User: How can a nanobody grip a surface where small, nonpolar alanines sit among charged side chains and polar backbone? My target is a DUF523 domain-containing protein from Pseudomonadota.

Target sequence: MTRGRDGVADAVVRPRLLVSACLLGEQVRYDGRRLPVDPSIARWAAAGVVVSCCPEVAGGLPVPRPAAEIAADGAVRCRDGRNVSAPFRRGAEAALALCRRHAIRLALLQERSPSCGVSRIYDGSFSGRLVAGSGVTAALLRRHGIRVFGPHQLREVAQALQSEAG

Starting nanobody: QVQLQESGGGLVQPGGSLRLSCIASGRTSSTFYMGWFRQVPGKERTFVSGILWDEGIAYYVNSVKGRFTISRDRAKNTVYLQMNSLKPEDTAVYYCAAGVINSAGYYWGQGTQVTVSS

Predicted starting complex, target first:
Amino acid sequence: MTRGRDGVADAVVRPRLLVSACLLGEQVRYDGRRLPVDPSIARWAAAGVVVSCCPEVAGGLPVPRPAAEIAADGAVRCRDGRNVSAPFRRGAEAALALCRRHAIRLALLQERSPSCGVSRIYDGSFSGRLVAGSGVTAALLRRHGIRVFGPHQLREVAQALQSEAG
Amino acid sequence: QVQLQESGGGLVQPGGSLRLSCIASGRTSSTFYMGWFRQVPGKERTFVSGILWDEGIAYYVNSVKGRFTISRDRAKNTVYLQMNSLKPEDTAVYYCAAGVINSAGYYWGQGTQVTVSS
């Protein structure tokens, strides 16, 4: 039993937060790797507050898959030039649909991803350069009034969850 | 598509114990979470305990902490809830739940009745 993660209050618990699947330790990244799960995210998931989404997989992309970046013209392209904008758009729409079905207004998404990147994405040159910008999913969710947080904003997520619980 | 089958409910006196089991079948490879909720007639389903499937991190509602223990057997796709020191307030239908990647909600079992009374 992990200390500092004592029980959840006896309140009604339902999904209220969309979370990038990779932040939940799921093996959905383009490179097939798992990421460590932050204790706060683990608590929310185990308490039943979380809906997990990998927009790229939801859009039909396999694991593993070639890396993709958003190009200067706005298309999402793999290193070999293939245009994967359509599956990225389908994945973003799937994420939005999940939010709408459950009246979810909060999303915690991974950075740097051409789908989920919150404030930083790669610049399309496959050189490791980051620029300010949002991934396809992050941008779509914001356009539809969903508050989007990155993995360095967990305190803000906690505050937002408490405010909506009322 | 995940199907959940609960078992282990029943009638027990206060202070007694029960062990609930829930077997998951179907497309279980994308399951990231399994847990237990309970429902009293006329009220909403409420969280009891949950476990992250791969990490094994468990959470409990305050009213059952120290009395209930959730565990899982990944090879059998089964989650367990050991319920000790049962109280009349624990009387409810207990539902198994599974969280699956890219699914809009939880998959639910049919429920198993737990009744704690003299």

Reply: It has to balance shape and polarity, since covering nonpolar surface is favorable but burying a polar group without a partner is costly. All structures and effects here come from computational prediction, not measurement. Numbering is sequential along each chain, with no antibody scheme. The starting nanobody has no reliably modelled binding position.

User: What does D54N do in the nanobody's CDR2?

Reply: Predicted affinity is essentially unchanged. The mutation removes a negative charge while keeping a similar shape, but neither version docks convincingly, so there are no contacts to compare. The starting design stays.

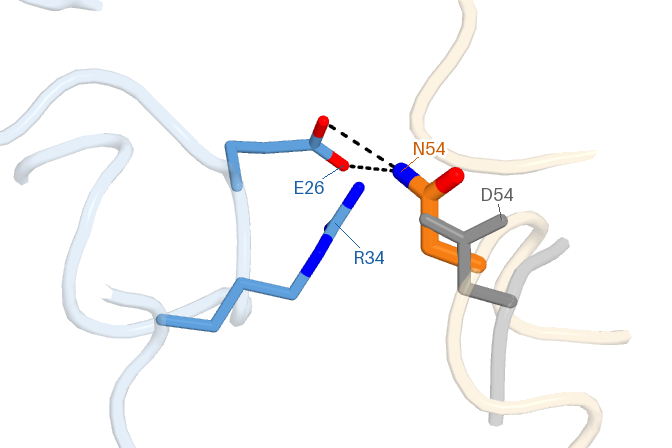
D54N is shown near target Glu26 and Arg34, with the old side chain gray, the new one orange and target residues blue. Dashes in these pictures mark polar contacts in a single prediction; the text follows the consensus of the predictions, so the two can differ.

User: And G50Y/Y59D, both in CDR2?

Reply: The pair is predicted to impair binding. It adds a ring at one position and trades a ring for an acid at the other. Placement remains uncertain, so contacts cannot assign the blame.

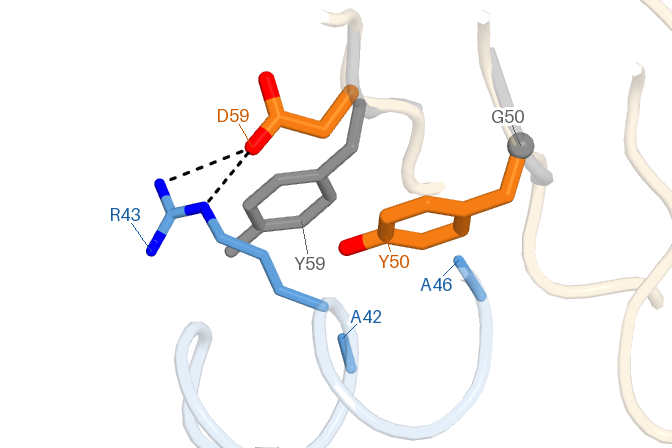
G50Y/Y59D is shown with target Ala42, Arg43 and Ala46, the old binder overlaid on the mutant's pose.

User: What about N102W in CDR3?

Reply: Predicted affinity falls. A small polar amide becomes a large aromatic group, and with no dependable pose for either design, the cause is unclear.

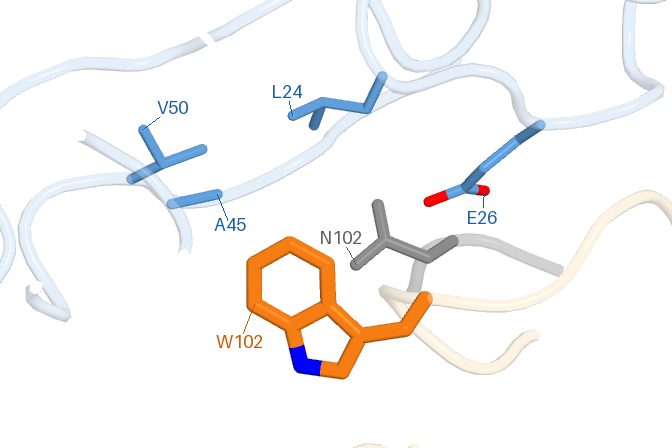
N102W is shown with target Leu24, Glu26, Ala45 and Val50, the old binder overlaid on the mutant's pose.

User: How does G50Y fare alone?

Reply: Predicted affinity is lower than for the starting design, so this tyrosine is unfavorable even without Y59D. The mutant still has no settled position that would show why.

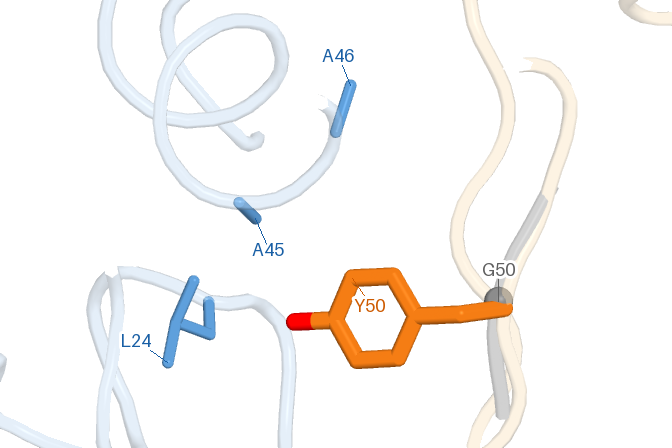
G50Y is shown with target Leu24, Ala45 and Ala46, the old binder overlaid on the mutant's pose.

User: And Y59I?

Reply: Predicted affinity rises sharply, making this the best design so far. A well-defined complex now appears, with the binder's Ile59 resting against target Val8, Arg43 and Ala46. A compact, branched hydrocarbon plausibly fits these nonpolar groups and the arginine's carbon stem better than a long phenol does. Ile59 is carried forward.

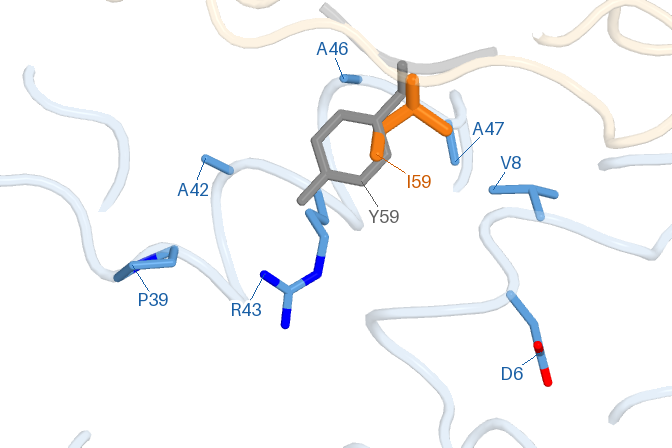
Y59I is shown among target residues including Val8, Arg43, Ala46 and Ala47.

User: What happens on adding I59M/G105L, in CDR2 and CDR3?

Reply: Predicted affinity falls. The binder's Met59 keeps target Arg43 and Ala46 but exchanges Val8 for Gly7. Leu105, like the glycine before it, only grazes target His102, and the binder's Asn102 loses its packing against target Ala58. The more flexible methionine or the bulkier CDR3 could be responsible, and this mutant cannot separate them.

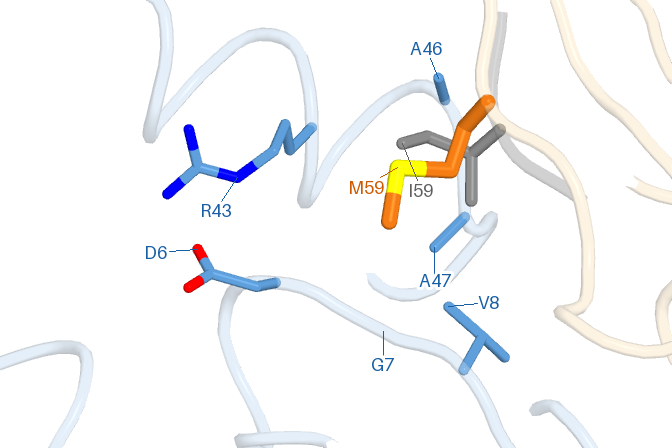
I59M is shown among target residues including Gly7, Val8, Arg43 and Ala46.

User: What about Y33N in CDR1?

Reply: It is predicted to impair binding severely. The binder's Tyr33 lies against target Ala45, Ala46 and Gly48, and with asparagine there the complex is no longer reliably placed. In this background, the ring seems to supply packing that the rest of the interface cannot spare.

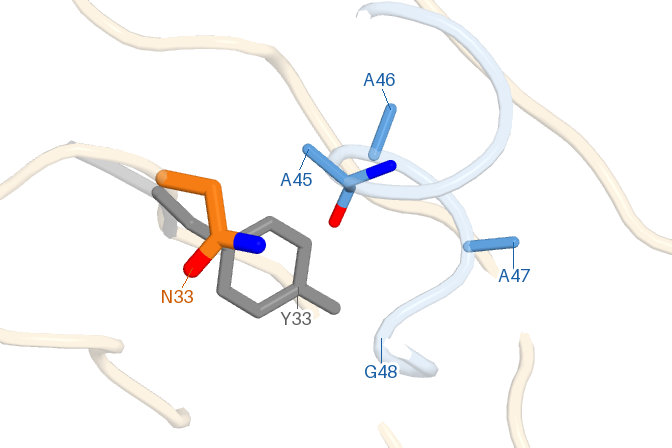
Y33N is shown with target Ala45, Ala46, Ala47 and Gly48, the mutant overlaid on the earlier design's pose.

User: And I59Y/N102S?

Reply: Predicted affinity is far lower, and the defined pose disappears. The binder gives up Ile59's packing on target Val8, Arg43 and Ala46. It also replaces Asn102, which pairs backbone to backbone with target Ser52, hydrogen bonds to the Cys54 backbone and touches Ala58. Restoring the starting tyrosine could explain the loss by itself, so serine's share is unknown.

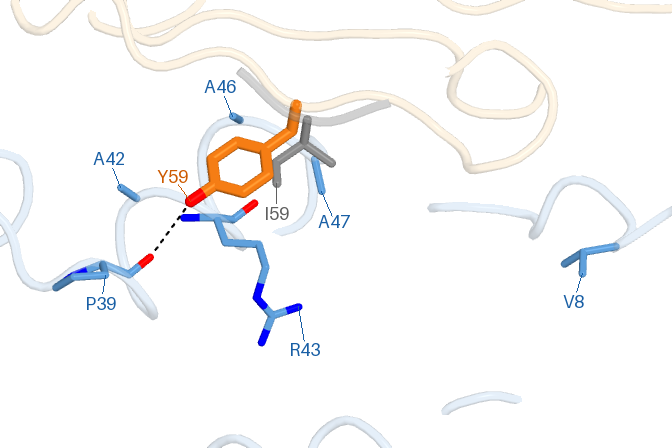
I59Y is shown among target residues including Val8, Arg43 and Ala46.

User: How about L52W in CDR2?

Reply: Predicted affinity drops steeply. The binder's Leu52 sits against target Ala42, whereas the tryptophan mutant finds no trustworthy placement. An indole may simply be too large to lie against this helix in the same arrangement.

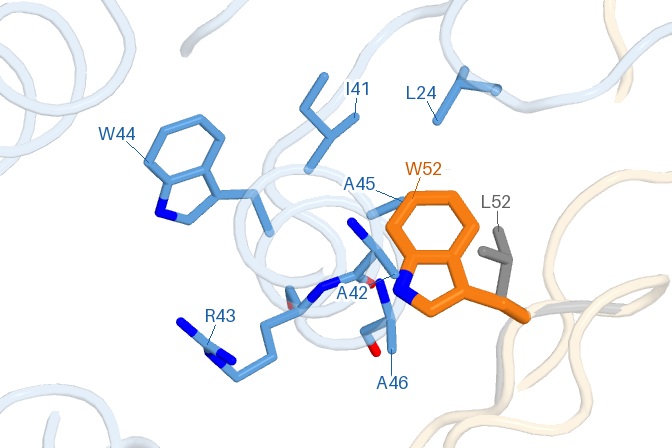
L52W is shown among target residues including Leu24, Ala42, Ala45 and Ala46, the mutant overlaid on the earlier design's pose.

User: What does Y33N/I57Y do, pairing CDR1 with CDR2?

Reply: Together they are predicted to improve binding, and both enter the best design so far. The binder's Ile57 touches only target Ala42, while Tyr57 spreads across Ala42, Arg43 and Ala46. Asn33 replaces the old ring's packing with a hydrogen bond to the target's Ala45 backbone.

Elsewhere, binder Phe32, Ile101 and Asn102 gain contact with target Val50, Ser52 and Cys53 respectively, while binder Tyr106 lets go of target Gly48. Since Y33N alone is so damaging, Tyr57 appears to supply the support that makes asparagine workable. I57Y alone is untested.

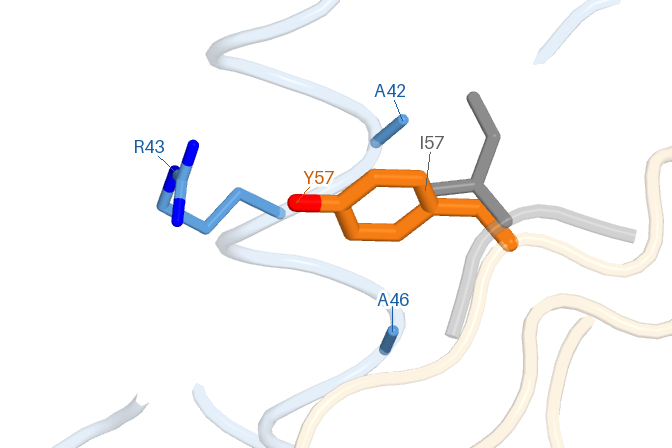
I57Y is shown with target Ala42, Arg43 and Ala46.

User: What about N102L on that design?

Reply: Predicted affinity is much lower, with no reliable pose. The binder's Asn102 hydrogen bonds to the backbones of target Ser52 and Cys54 and nestles against Cys53 and Ala58. Leucine is similar in size but has no side-chain amide, which suggests that polar bonding to the target's backbone matters here.

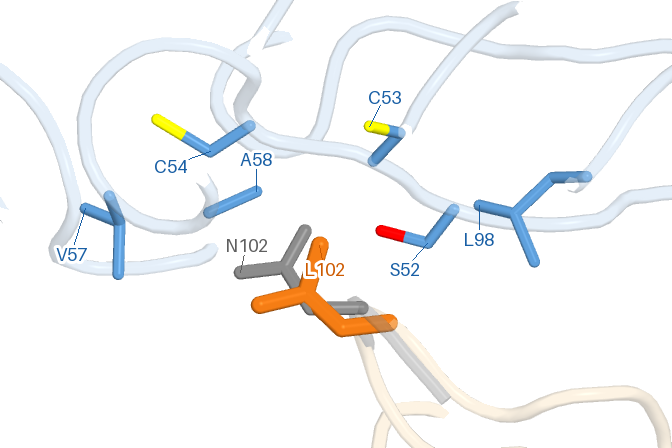
N102L is shown among target residues including Ser52, Cys53, Cys54 and Ala58.

User: And Y57N?

Reply: Predicted affinity falls a long way. The binder's Asn57 retains target Ala42 but no longer reaches Arg43 or Ala46, and binder Ile101 loses target Ser52. New contacts, including a salt bridge from binder Glu44 to target Arg14, do not compensate. The tyrosine's broad coverage of the helix is probably what is missed.

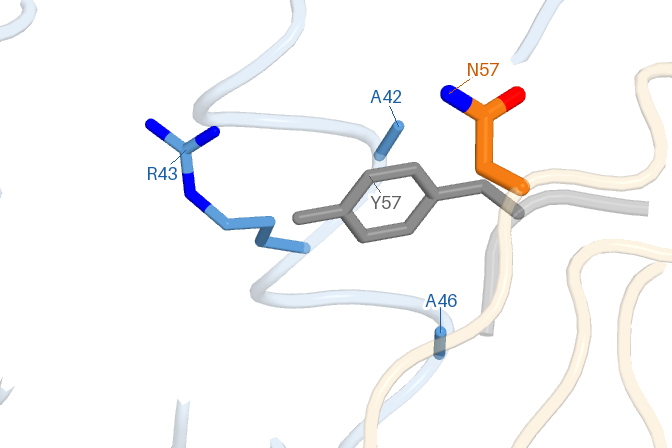
Y57N is shown with target Ala42, Arg43 and Ala46.

User: What does G50R do?

Reply: It is predicted to impair binding greatly. The binder's Gly50 hardly meets target Ala46, while Arg50 presses against it and hydrogen bonds to its backbone. Binder Ala104 also gains target His102. However, the binder loses Asn33's bond to target Ala45, Phe32's contact with target Val50 and Phe47's with target Val13. A large side chain here may displace its neighbors, which would also fit the G50Y result.

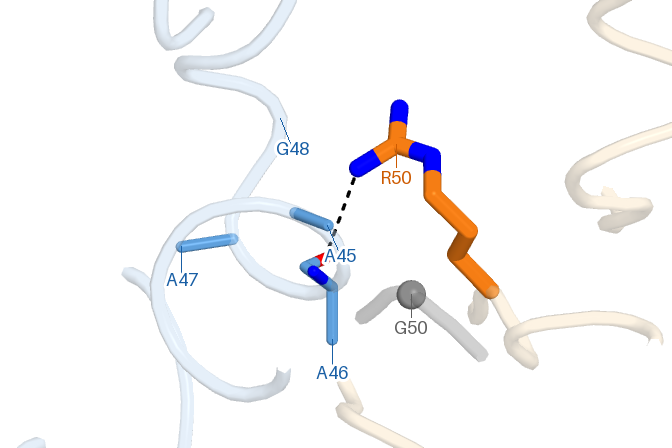
G50R is shown with target Ala45, Ala46, Ala47 and Gly48.

User: How does L52E/S103T fare, in CDR2 and CDR3?

Reply: Predicted affinity is far lower. The binder's Glu52 touches target Ala45 as well as Ala42, and Thr103, like serine, merely brushes target Leu98. Binder Asp54 shifts toward target Val37, escaping the like charge of Glu26 but losing its salt bridge to Arg34. Binder Tyr57 loses target Ala46, though binder Ser63 gains a hydrogen bond to target Asp10. A carboxylate against alanines is a plausible culprit, but neither mutation is tested alone.

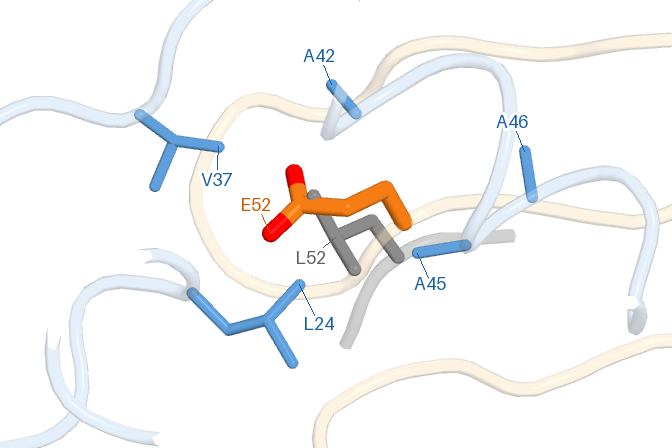
L52E is shown with target Leu24, Val37, Ala42, Ala45 and Ala46.

User: And I51F in CDR2?

Reply: Predicted affinity falls sharply. Both side chains make only glancing contact with target Ala46, so the effect looks indirect. Binder Phe32 gains target Glu26, but binder Tyr57, Ile59 and Ile101 lose target Ala46, Ala47 and Ser52 respectively. The ring may disturb the packing that holds CDR2 in shape.

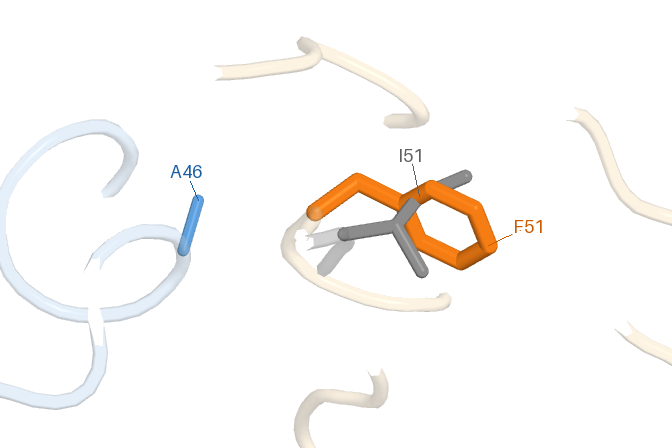
I51F is shown with target Ala46.

User: What about G99Q in CDR3?

Reply: Predicted affinity is higher, giving a new best design so far. The binder's Gly99 has no consistent partner, whereas Gln99 hydrogen bonds to the target's Val50 backbone. Binder Asn33 and Leu52 gain target Ala46, and the binder's Gly105 backbone bonds to target His102. In exchange, binder Phe32 loses target Val50, and binder Ile101 loses target Ala21 and Ser52. Glutamine seems to have the reach and polarity to satisfy this strand's backbone.

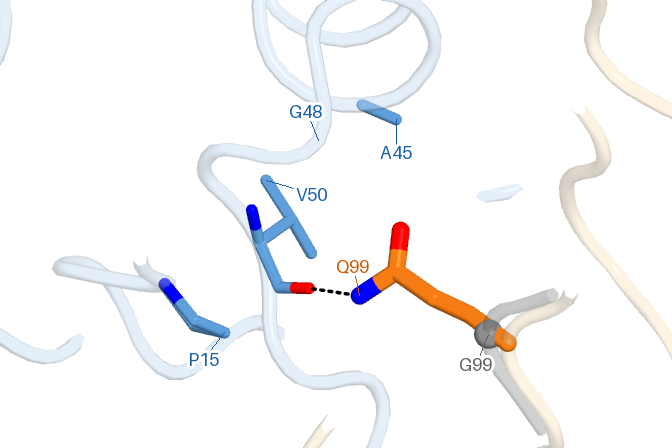
G99Q is shown with target Pro15, Ala45, Gly48 and Val50.

User: And Y57N/A104F, in CDR2 and CDR3?

Reply: The combination is predicted to impair binding. The binder's Asn57 again keeps only target Ala42, giving up Arg43 and Ala46, and binder Leu52 also loses Ala46. Phe104 meets the same target residues as alanine, Arg101 and His102. The drop is milder than for Y57N alone, but Gln99 is now present too, so phenylalanine cannot be credited.

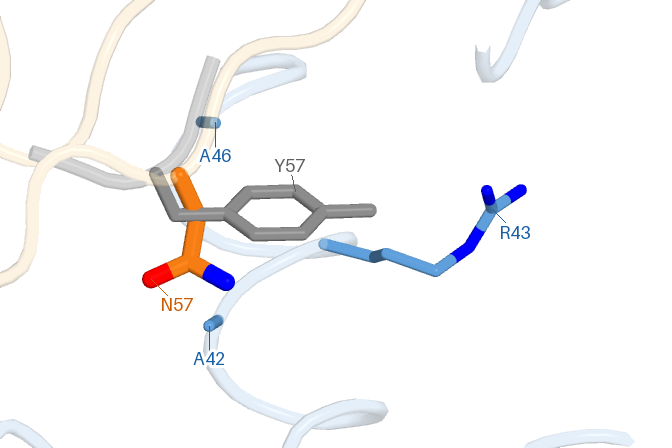
Y57N is shown in the double mutant with target Ala42, Arg43 and Ala46.

User: Which design is best overall?

Reply: It is Y33N/I57Y/Y59I/G99Q, with a confidently modelled interface and far higher predicted affinity than the start.

Final nanobody: QVQLQESGGGLVQPGGSLRLSCIASGRTSSTFNMGWFRQVPGKERTFVSGILWDEGYAIYVNSVKGRFTISRDRAKNTVYLQMNSLKPEDTAVYYCAAQVINSAGYYWGQGTQVTVSS

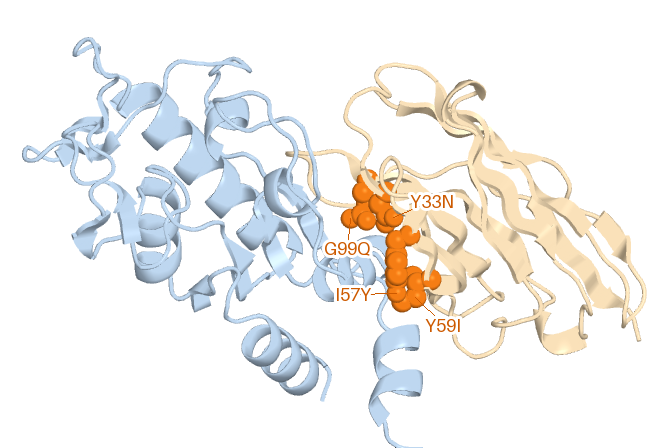
The whole final complex is shown with the target pale blue, the binder pale orange and the mutated side chains as orange spheres.

User: What does this target want from a binder?

Reply: The predictions favor well-fitted packing over the target's Ala42 to Ala47 stretch of helix. The binder provides it with a medium-sized hydrophobic residue at Leu52, an aromatic ring at Tyr57 and a compact branched side chain at Ile59.

They also favor neutral amides that bond to the target's backbone: binder Gln99 to target Val50, binder Asn102 to target Cys54 and, with Tyr57 present, binder Asn33 to target Ala45. Binder Asp54 pairs with target Arg34, and binder Ala104, Gly105 and Tyr106 cover target Arg101, His102 and Gly48, though their individual value is not established.

On the binder, the predictions argue against large side chains at position 50, aromatic rings at 51 and 52, tyrosine at 59, asparagine at 57, and leucine or tryptophan at 102. An acid at 52 is also suspect. A new contact is best judged by what happens to the contacts around it.